Engineer: The surface this binder covers is a mixed one, with aromatic and greasy side chains set among charged ones. The target is a TIGR03667 family PPOX class F420-dependent oxidoreductase from Chloroflexota, and the sequence shown may be one domain of it. The binder is a 64-residue minibinder.

Target sequence: MTVIISPELGARIDKAYYVWFTTVRSDGMPQPTPVWFIREGETFLIYSQPNAQKIANIAANNKVALSFADSHDAEAFFVIMGEATVDHAPVKANENPIYQQKYAQGIVDIKMTPESMAAMFSSLIRVTPIRVREQ

Starting binder sequence: QSIIEELEEHLQEAMANGDKSALRMVAIVLLELLLDSRDESEEREEMAEEVEEILPEVDAEDDD

What does the binder touch at the outset?

Analyst: Mostly, its first two helices cover the target. On helix 1, I3 packs on the target's M120, L7 on I110 and H10 on K111, while E13 forms a salt bridge with K111. Helix 2 does the most: M25, V26, I28, V29 and L31 cover a greasy patch that includes Y17, Y18, W20, W36 and I110. Near its end, E32 and D36 both pair with the positive K54. Helix 3 adds L55 and D59 against Y18.

Engineer: How firm is the evidence behind each verdict?

Analyst: Everything here is computed: a structure prediction model supplies the poses, and its interface score, not a laboratory assay, decides whether a candidate counts as better or worse. Real binding is unknown.

Engineer: Start near the binder's C-terminus, in the loop after helix 3. What does D63Q do, swapping a negative charge for a neutral amide?

Analyst: Computed binding holds about level, so the template stays as it is. D63 sits close to the target's D70, a like charge, and Q63 instead hydrogen-bonds to S71. Easing that repulsion is sensible chemistry, but at this outer position it seems to count for little.

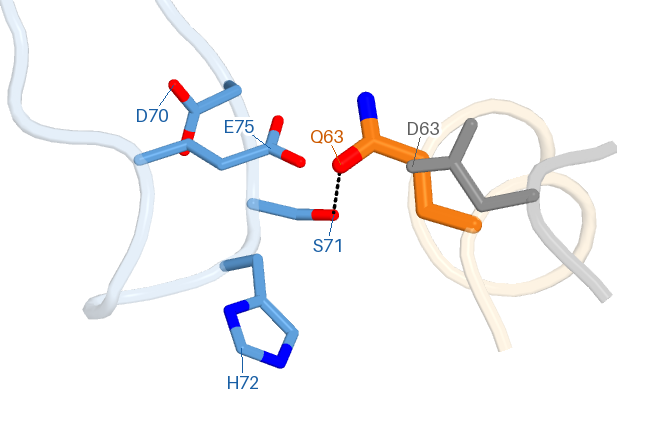
D63Q near the target's D70, S71, H72 and E75, with the old side chain gray, the new one orange and the target's residues blue. These views use one predicted model apiece and draw its polar contacts as dashes; a bond that most other predictions lack is treated as absent in the text.

Engineer: The next candidate pairs I28L, in the middle of helix 2, with R38Y, in the loop just after it. Does the pair help?

Analyst: No, it brings a predicted loss, and the template is unchanged. L28 still packs on Y17 and Y18, as I28 does. R38 packs on Q53, whereas Y38 only grazes N51 and Q53. The weaker hold at 38 may contribute, but the two substitutions come together, so neither can be blamed alone.

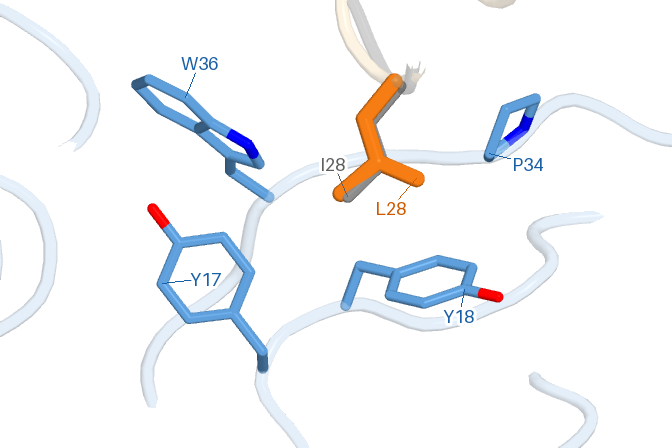
I28L beside the target's Y17, Y18, P34 and W36.

Engineer: What about I3S at the start of helix 1, together with E40Q in the loop after helix 2? One gives up a greasy side chain, the other a charge.

Analyst: The prediction barely moves, and the template is kept. S3 still packs on M120, as I3 does. E40 has a salt bridge with the target's R25, and Q40, being neutral, makes no lasting contact. D59 also stops packing on Y18. The score apparently leans little on the E40 bridge, unless the two substitutions offset each other.

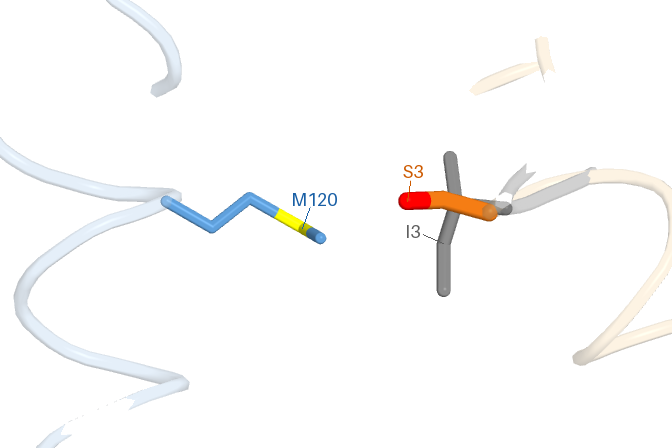
I3S beside the target's M120.

Engineer: Now R38Q in that same loop, with D62F in the loop near the C-terminus. Where does this candidate land?

Analyst: Computed binding goes up, and the candidate becomes the template. R38 packs on Q53; Q38 keeps that contact and adds a hydrogen bond to the backbone of N51. Neither D62 nor F62 holds a lasting contact with the target. The contacts therefore point to Q38, whose polar amide suits a polar stretch, but F62 arrives with it and its share is unknown.

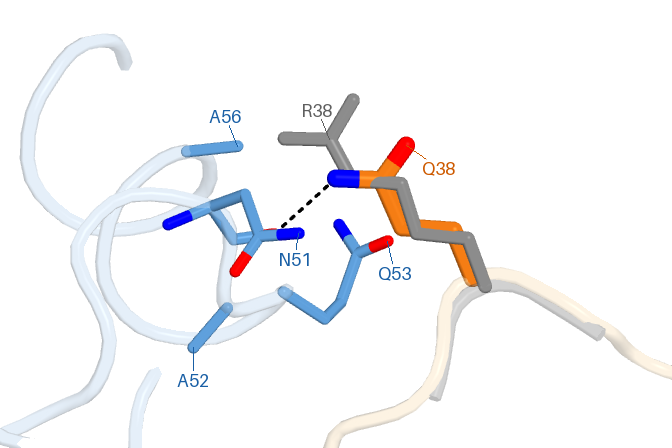
R38Q beside the target's N51, A52, Q53 and A56.

Engineer: With Q38 and F62 in the template, take S21R at the start of helix 2 and L33V further along it. What happens?

Analyst: There is a further predicted gain, so both substitutions are carried forward. S21 hydrogen-bonds to D109, while R21 forms a salt bridge with D109 and packs on it and on Q105. V33 is smaller than L33 and only brushes Q49 and F121, where L33 packs firmly. Some contacts elsewhere go too: L7 with I110, L31 with W20, and D36's hydrogen bond to the backbone of Q53. Opposite charges at 21 and D109 are the likeliest source of the gain, though the pair is not separated.

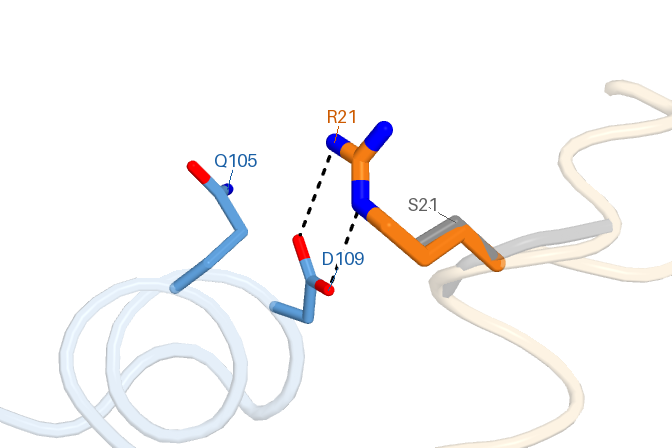
S21R beside the target's Q105 and D109.

Engineer: Next come H10Y on helix 1 and I28S on helix 2. One adds an aromatic ring, the other puts a small polar group where a greasy one was. Does the exchange pay?

Analyst: It doesn't; this is a predicted loss, and the template stands. Y10 packs on I110 as well as K111, where H10 reaches only K111. S28 keeps Y18 and gains a hydrogen bond to W36, but gives up the packing on Y17 that I28 provides. L7 and R24 pick up contacts while E32 stops packing on V35. The loss of greasy surface at 28 is a plausible cause, not yet an isolated one.

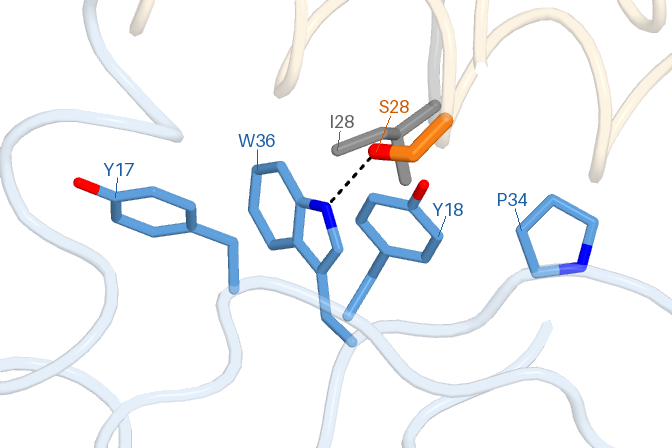
I28S beside the target's Y17, Y18, P34 and W36.

Engineer: How does the template take V33T and D36Y, both toward the end of helix 2?

Analyst: Very badly: the predicted loss is large, and neither substitution is kept. D36 holds a salt bridge with K54, hydrogen-bonds to K54's backbone, shares a backbone-to-backbone hydrogen bond with Q53, and packs on A52 and K54. V33 only brushes Q49 and F121. For the new pair, the model cannot place the binder with confidence, so there are no new contacts to read. Tyrosine has no charge to offer K54, which makes Y36 the natural suspect, but T33 is present as well.

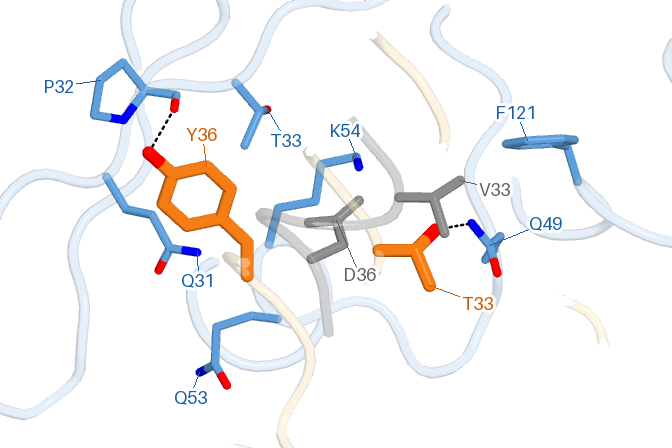
D36Y and V33T near the target's Q31, P32, T33, Q49, Q53, K54 and F121.

Engineer: Then V29I on helix 2 with L55Y on helix 3. Both new side chains are larger than the old ones. Is there room?

Analyst: Computed binding drops sharply, and the template remains. Yet the contacts look intact or richer. I29 packs on W36 and I110 just as V29 does, Y55 packs on W20 as well as Y18, and E32 gains packing on P34. Nothing in that list explains the fall, and the pair leaves open which substitution matters.

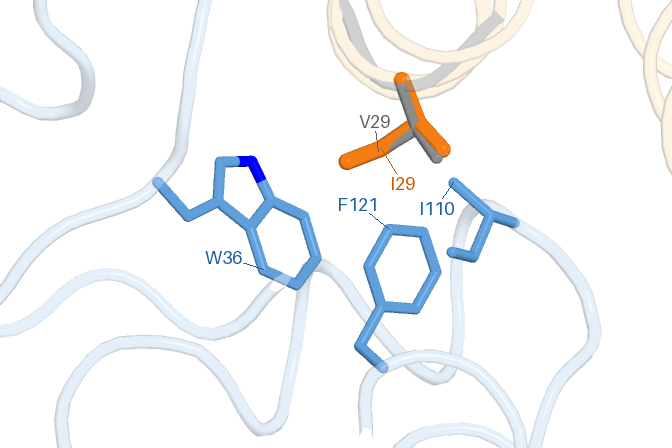
V29I beside the target's W36, I110 and F121.

Engineer: Can I28S be judged by itself?

Analyst: Yes, and alone it still gives a predicted loss, so I28 stays. S28 packs on Y18 and hydrogen-bonds to W36, but the I28 packing on Y17 is gone, and E32 no longer packs on V35. R24 takes up packing on Y17 and M25 on W36, which does not rescue the score. Serine is probably too small and polar to replace isoleucine between those tyrosines.

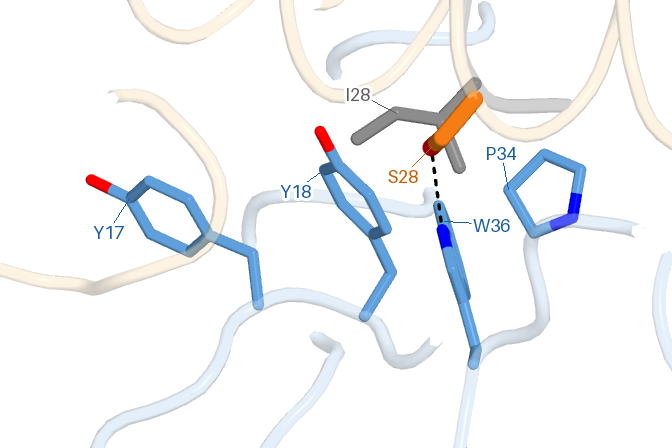
I28S, as a single substitution, beside the target's Y17, Y18, P34 and W36.

Engineer: Return to the start of helix 1 with I3F alone, a greasy residue for a larger, aromatic one.

Analyst: Computed binding goes up, and F3 joins the template. I3 packs on M120 only; F3 packs on M112, M120 and F121. The larger ring probably covers more of this greasy patch, and as a single substitution it earns the predicted gain by itself.

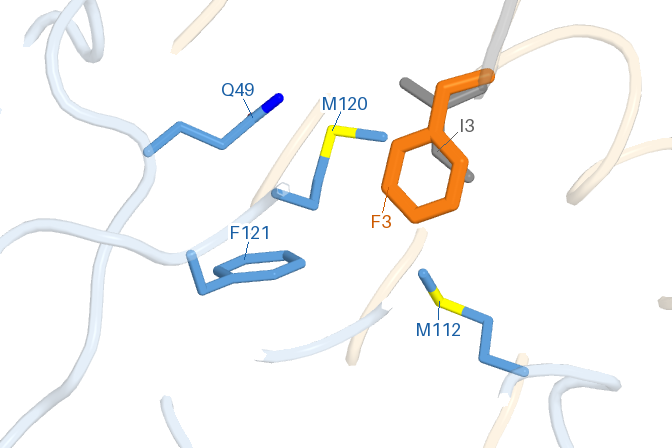
I3F beside the target's Q49, M112, M120 and F121.

Engineer: On the template with F3, try H10Y together with D59T, which removes a negative charge from helix 3.

Analyst: A large predicted loss follows, and the template holds. Y10 extends its packing from K111 to I110, and L7, A22 and R24 gain contacts. On the other side, D59 hydrogen-bonds to Y18 and packs on it, whereas T59 merely skims Y18 and S71. The backbone hydrogen bond from F62 to H72 disappears as well. Losing the hold on Y18 is the likelier trouble, though this pair cannot prove it.

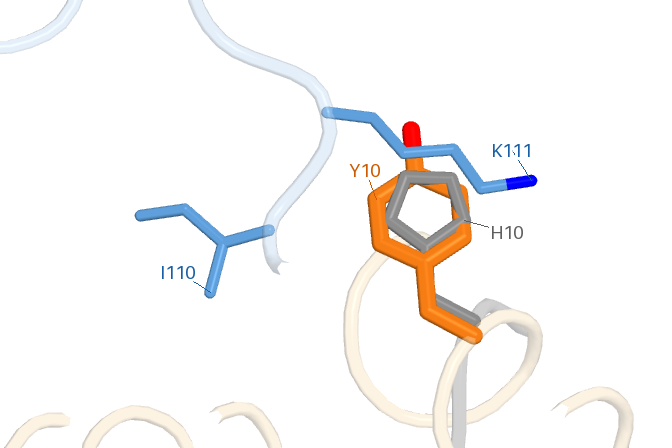
H10Y beside the target's I110 and K111.

Engineer: Does F3 change the verdict on H10Y with I28S?

Analyst: No, the combination is again a predicted loss, and the template is not replaced. Y10 adds I110 to K111, while S28 trades the Y17 packing of I28 for a hydrogen bond to W36. L7, A22 and M25 gain packing, but E32 leaves V35 and F62's backbone hydrogen bond to H72 is lost. The extra contacts apparently don't make up for the missing greasy side chain.

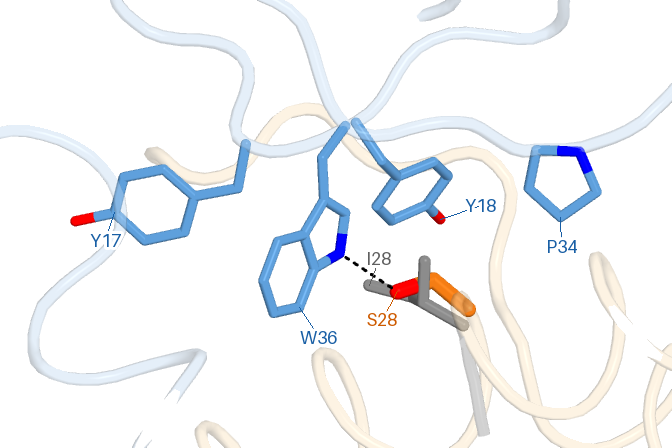
I28S, paired with H10Y on the F3 template, beside the target's Y17, Y18, P34 and W36.

Engineer: And H10Y with A60E, which places a negative charge near the end of helix 3?

Analyst: Computed binding goes down, so neither is adopted. Y10 again packs on both I110 and K111. A60 hardly meets S71 and H72, while E60 packs on H72. L7, A22 and R24 gain packing, but the backbone hydrogen bond from F62 to H72 goes. E60 may disturb that neighboring contact; the pair alone cannot settle it.

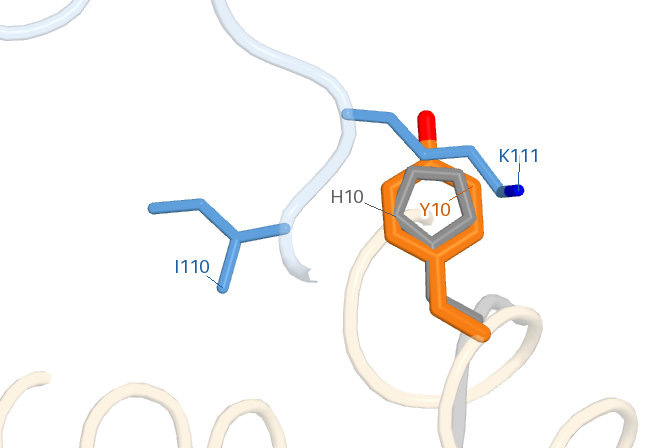
H10Y, paired with A60E, beside the target's I110 and K111.

Engineer: What of I28S alone, now that F3 is in place?

Analyst: It remains a predicted loss, and I28 is retained. S28 keeps Y18 and bonds to W36, but drops Y17. R24 moves onto Y17, and L7 and A22 gain packing, while F62 loses its backbone hydrogen bond to H72. The same result on two templates strengthens the inference that this spot favors a greasy side chain.

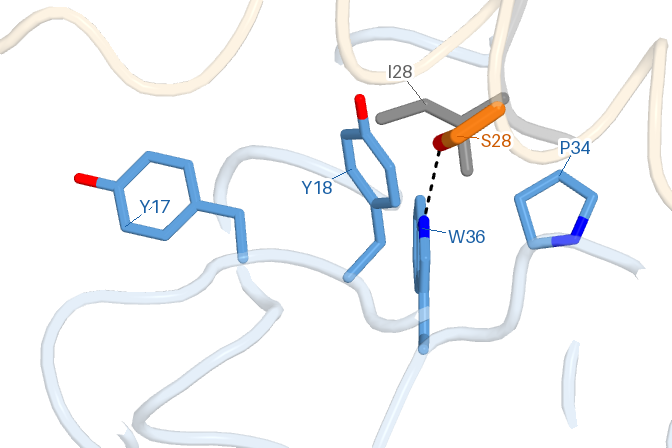
I28S, alone on the F3 template, beside the target's Y17, Y18, P34 and W36.

Engineer: Consider M25F and L31V, both on the greasy face of helix 2.

Analyst: This pair brings a large predicted loss, and the template is untouched. F25 packs on Y17, G106 and D109 exactly as M25 does, and V31 stays on P34 like L31. L7, H10 and A22 even gain packing. What goes is L55's packing on Y18 and F62's backbone hydrogen bond to H72. Those losses lie away from the two substitutions, so the contacts explain the size of the drop poorly.

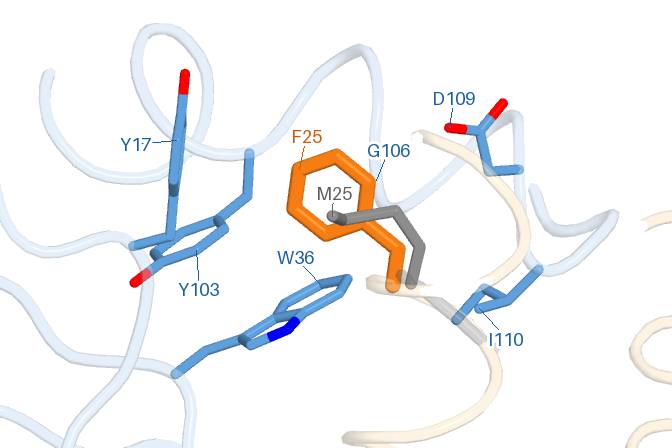
M25F near the target's Y17, W36, Y103, G106, D109 and I110.

Engineer: H10Y has always had a partner. How does it do alone?

Analyst: Computed binding is about unchanged, so H10 stays. Y10 packs on I110 and K111 instead of K111 alone, and L7 also reaches I110. More contact does not register as a gain here. It also suggests that the poorer results of its pairs owe more to the partners.

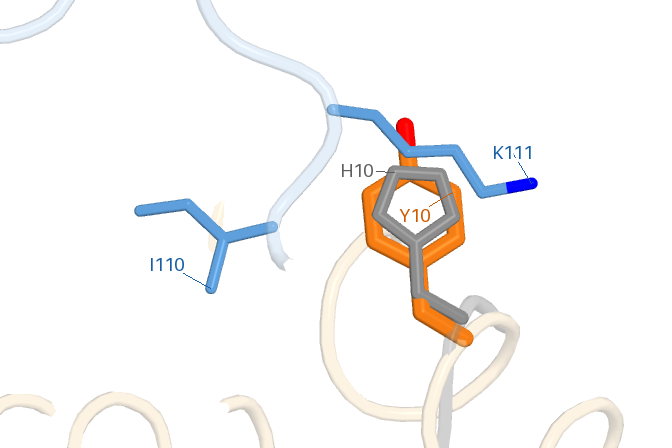
H10Y, as a single substitution, beside the target's I110 and K111.

Engineer: Then E61K at the end of helix 3, a full reversal of charge.

Analyst: That is a predicted loss, and E61 is kept. Neither E61 nor K61 has a lasting contact with the target. Q38 gains packing on Q53, but the backbone hydrogen bond from the adjacent F62 to H72 vanishes. The charge reversal may act indirectly through that neighbor; no direct contact accounts for it.

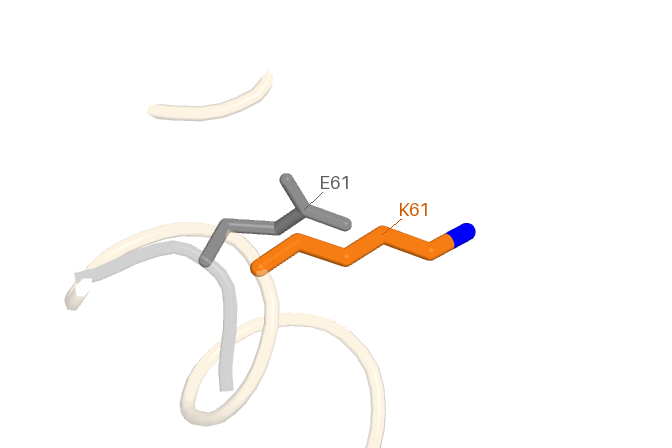
E61K on the binder, with no target residue close enough to be drawn.

Engineer: And D59T by itself?

Analyst: Computed binding goes down, and D59 remains. D59 both hydrogen-bonds to Y18 and packs on it; T59 only just meets Y18. F62's backbone hydrogen bond to H72 is lost too, while Q38 gains packing on Q53. Threonine is smaller and uncharged, and it seems unable to keep the hold on Y18.

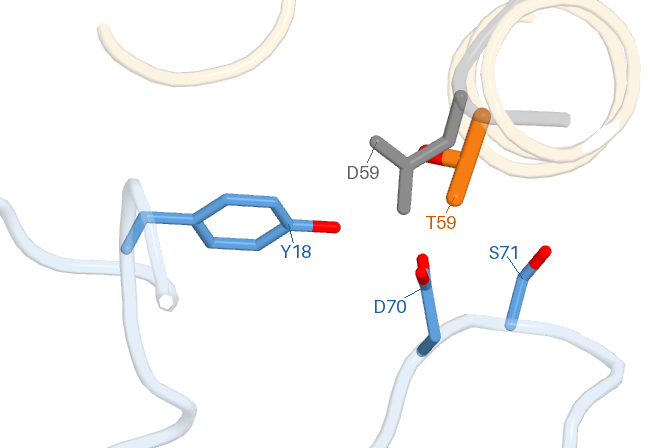
D59T near the target's Y18, D70 and S71.

Engineer: Which candidate finishes as the overall best?

Analyst: The template carrying I3F, S21R, L33V, R38Q and D62F, with a large predicted gain over the starting design and a confidently modelled interface.

Final binder sequence: QSFIEELEEHLQEAMANGDKRALRMVAIVLLEVLLDSQDESEEREEMAEEVEEILPEVDAEFDD

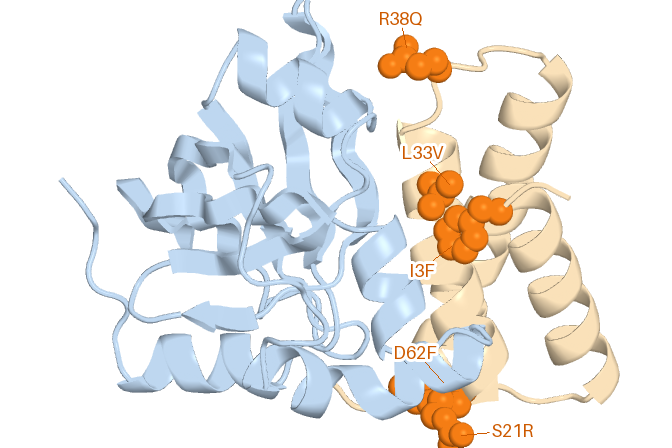
The whole final complex, with the target pale blue, the binder pale orange and the side chains that differ from the start shown as orange spheres.

Engineer: So what does this target want from a binder?

Analyst: The predictions favor a large greasy residue at the start of helix 1, where F3 covers M112, M120 and F121. They favor isoleucine at 28, against Y17 and Y18: serine loses every time, and leucine fares worse in its one pairing. M25, V29, L31 and L55 look best left alone, although their replacements were only tried in pairs and the contacts don't explain those drops.

Charge should answer charge. R21 facing D109 comes with a gain, shared with V33, and D36 facing K54 looks valuable, though its replacement was tested only alongside T33. E32 and E13 also bridge to K54 and K111, but no substitution tests them. D59 deserves its place against Y18, since threonine loses there even alone. At 38, glutamine appears in a better candidate and tyrosine in a worse one, each with a partner.

What to avoid is a small polar residue at 28, a lost charge at 59 and a reversed one at 61. Nor should contacts simply be counted: Y10 touches more than H10 and gains nothing in the predictions.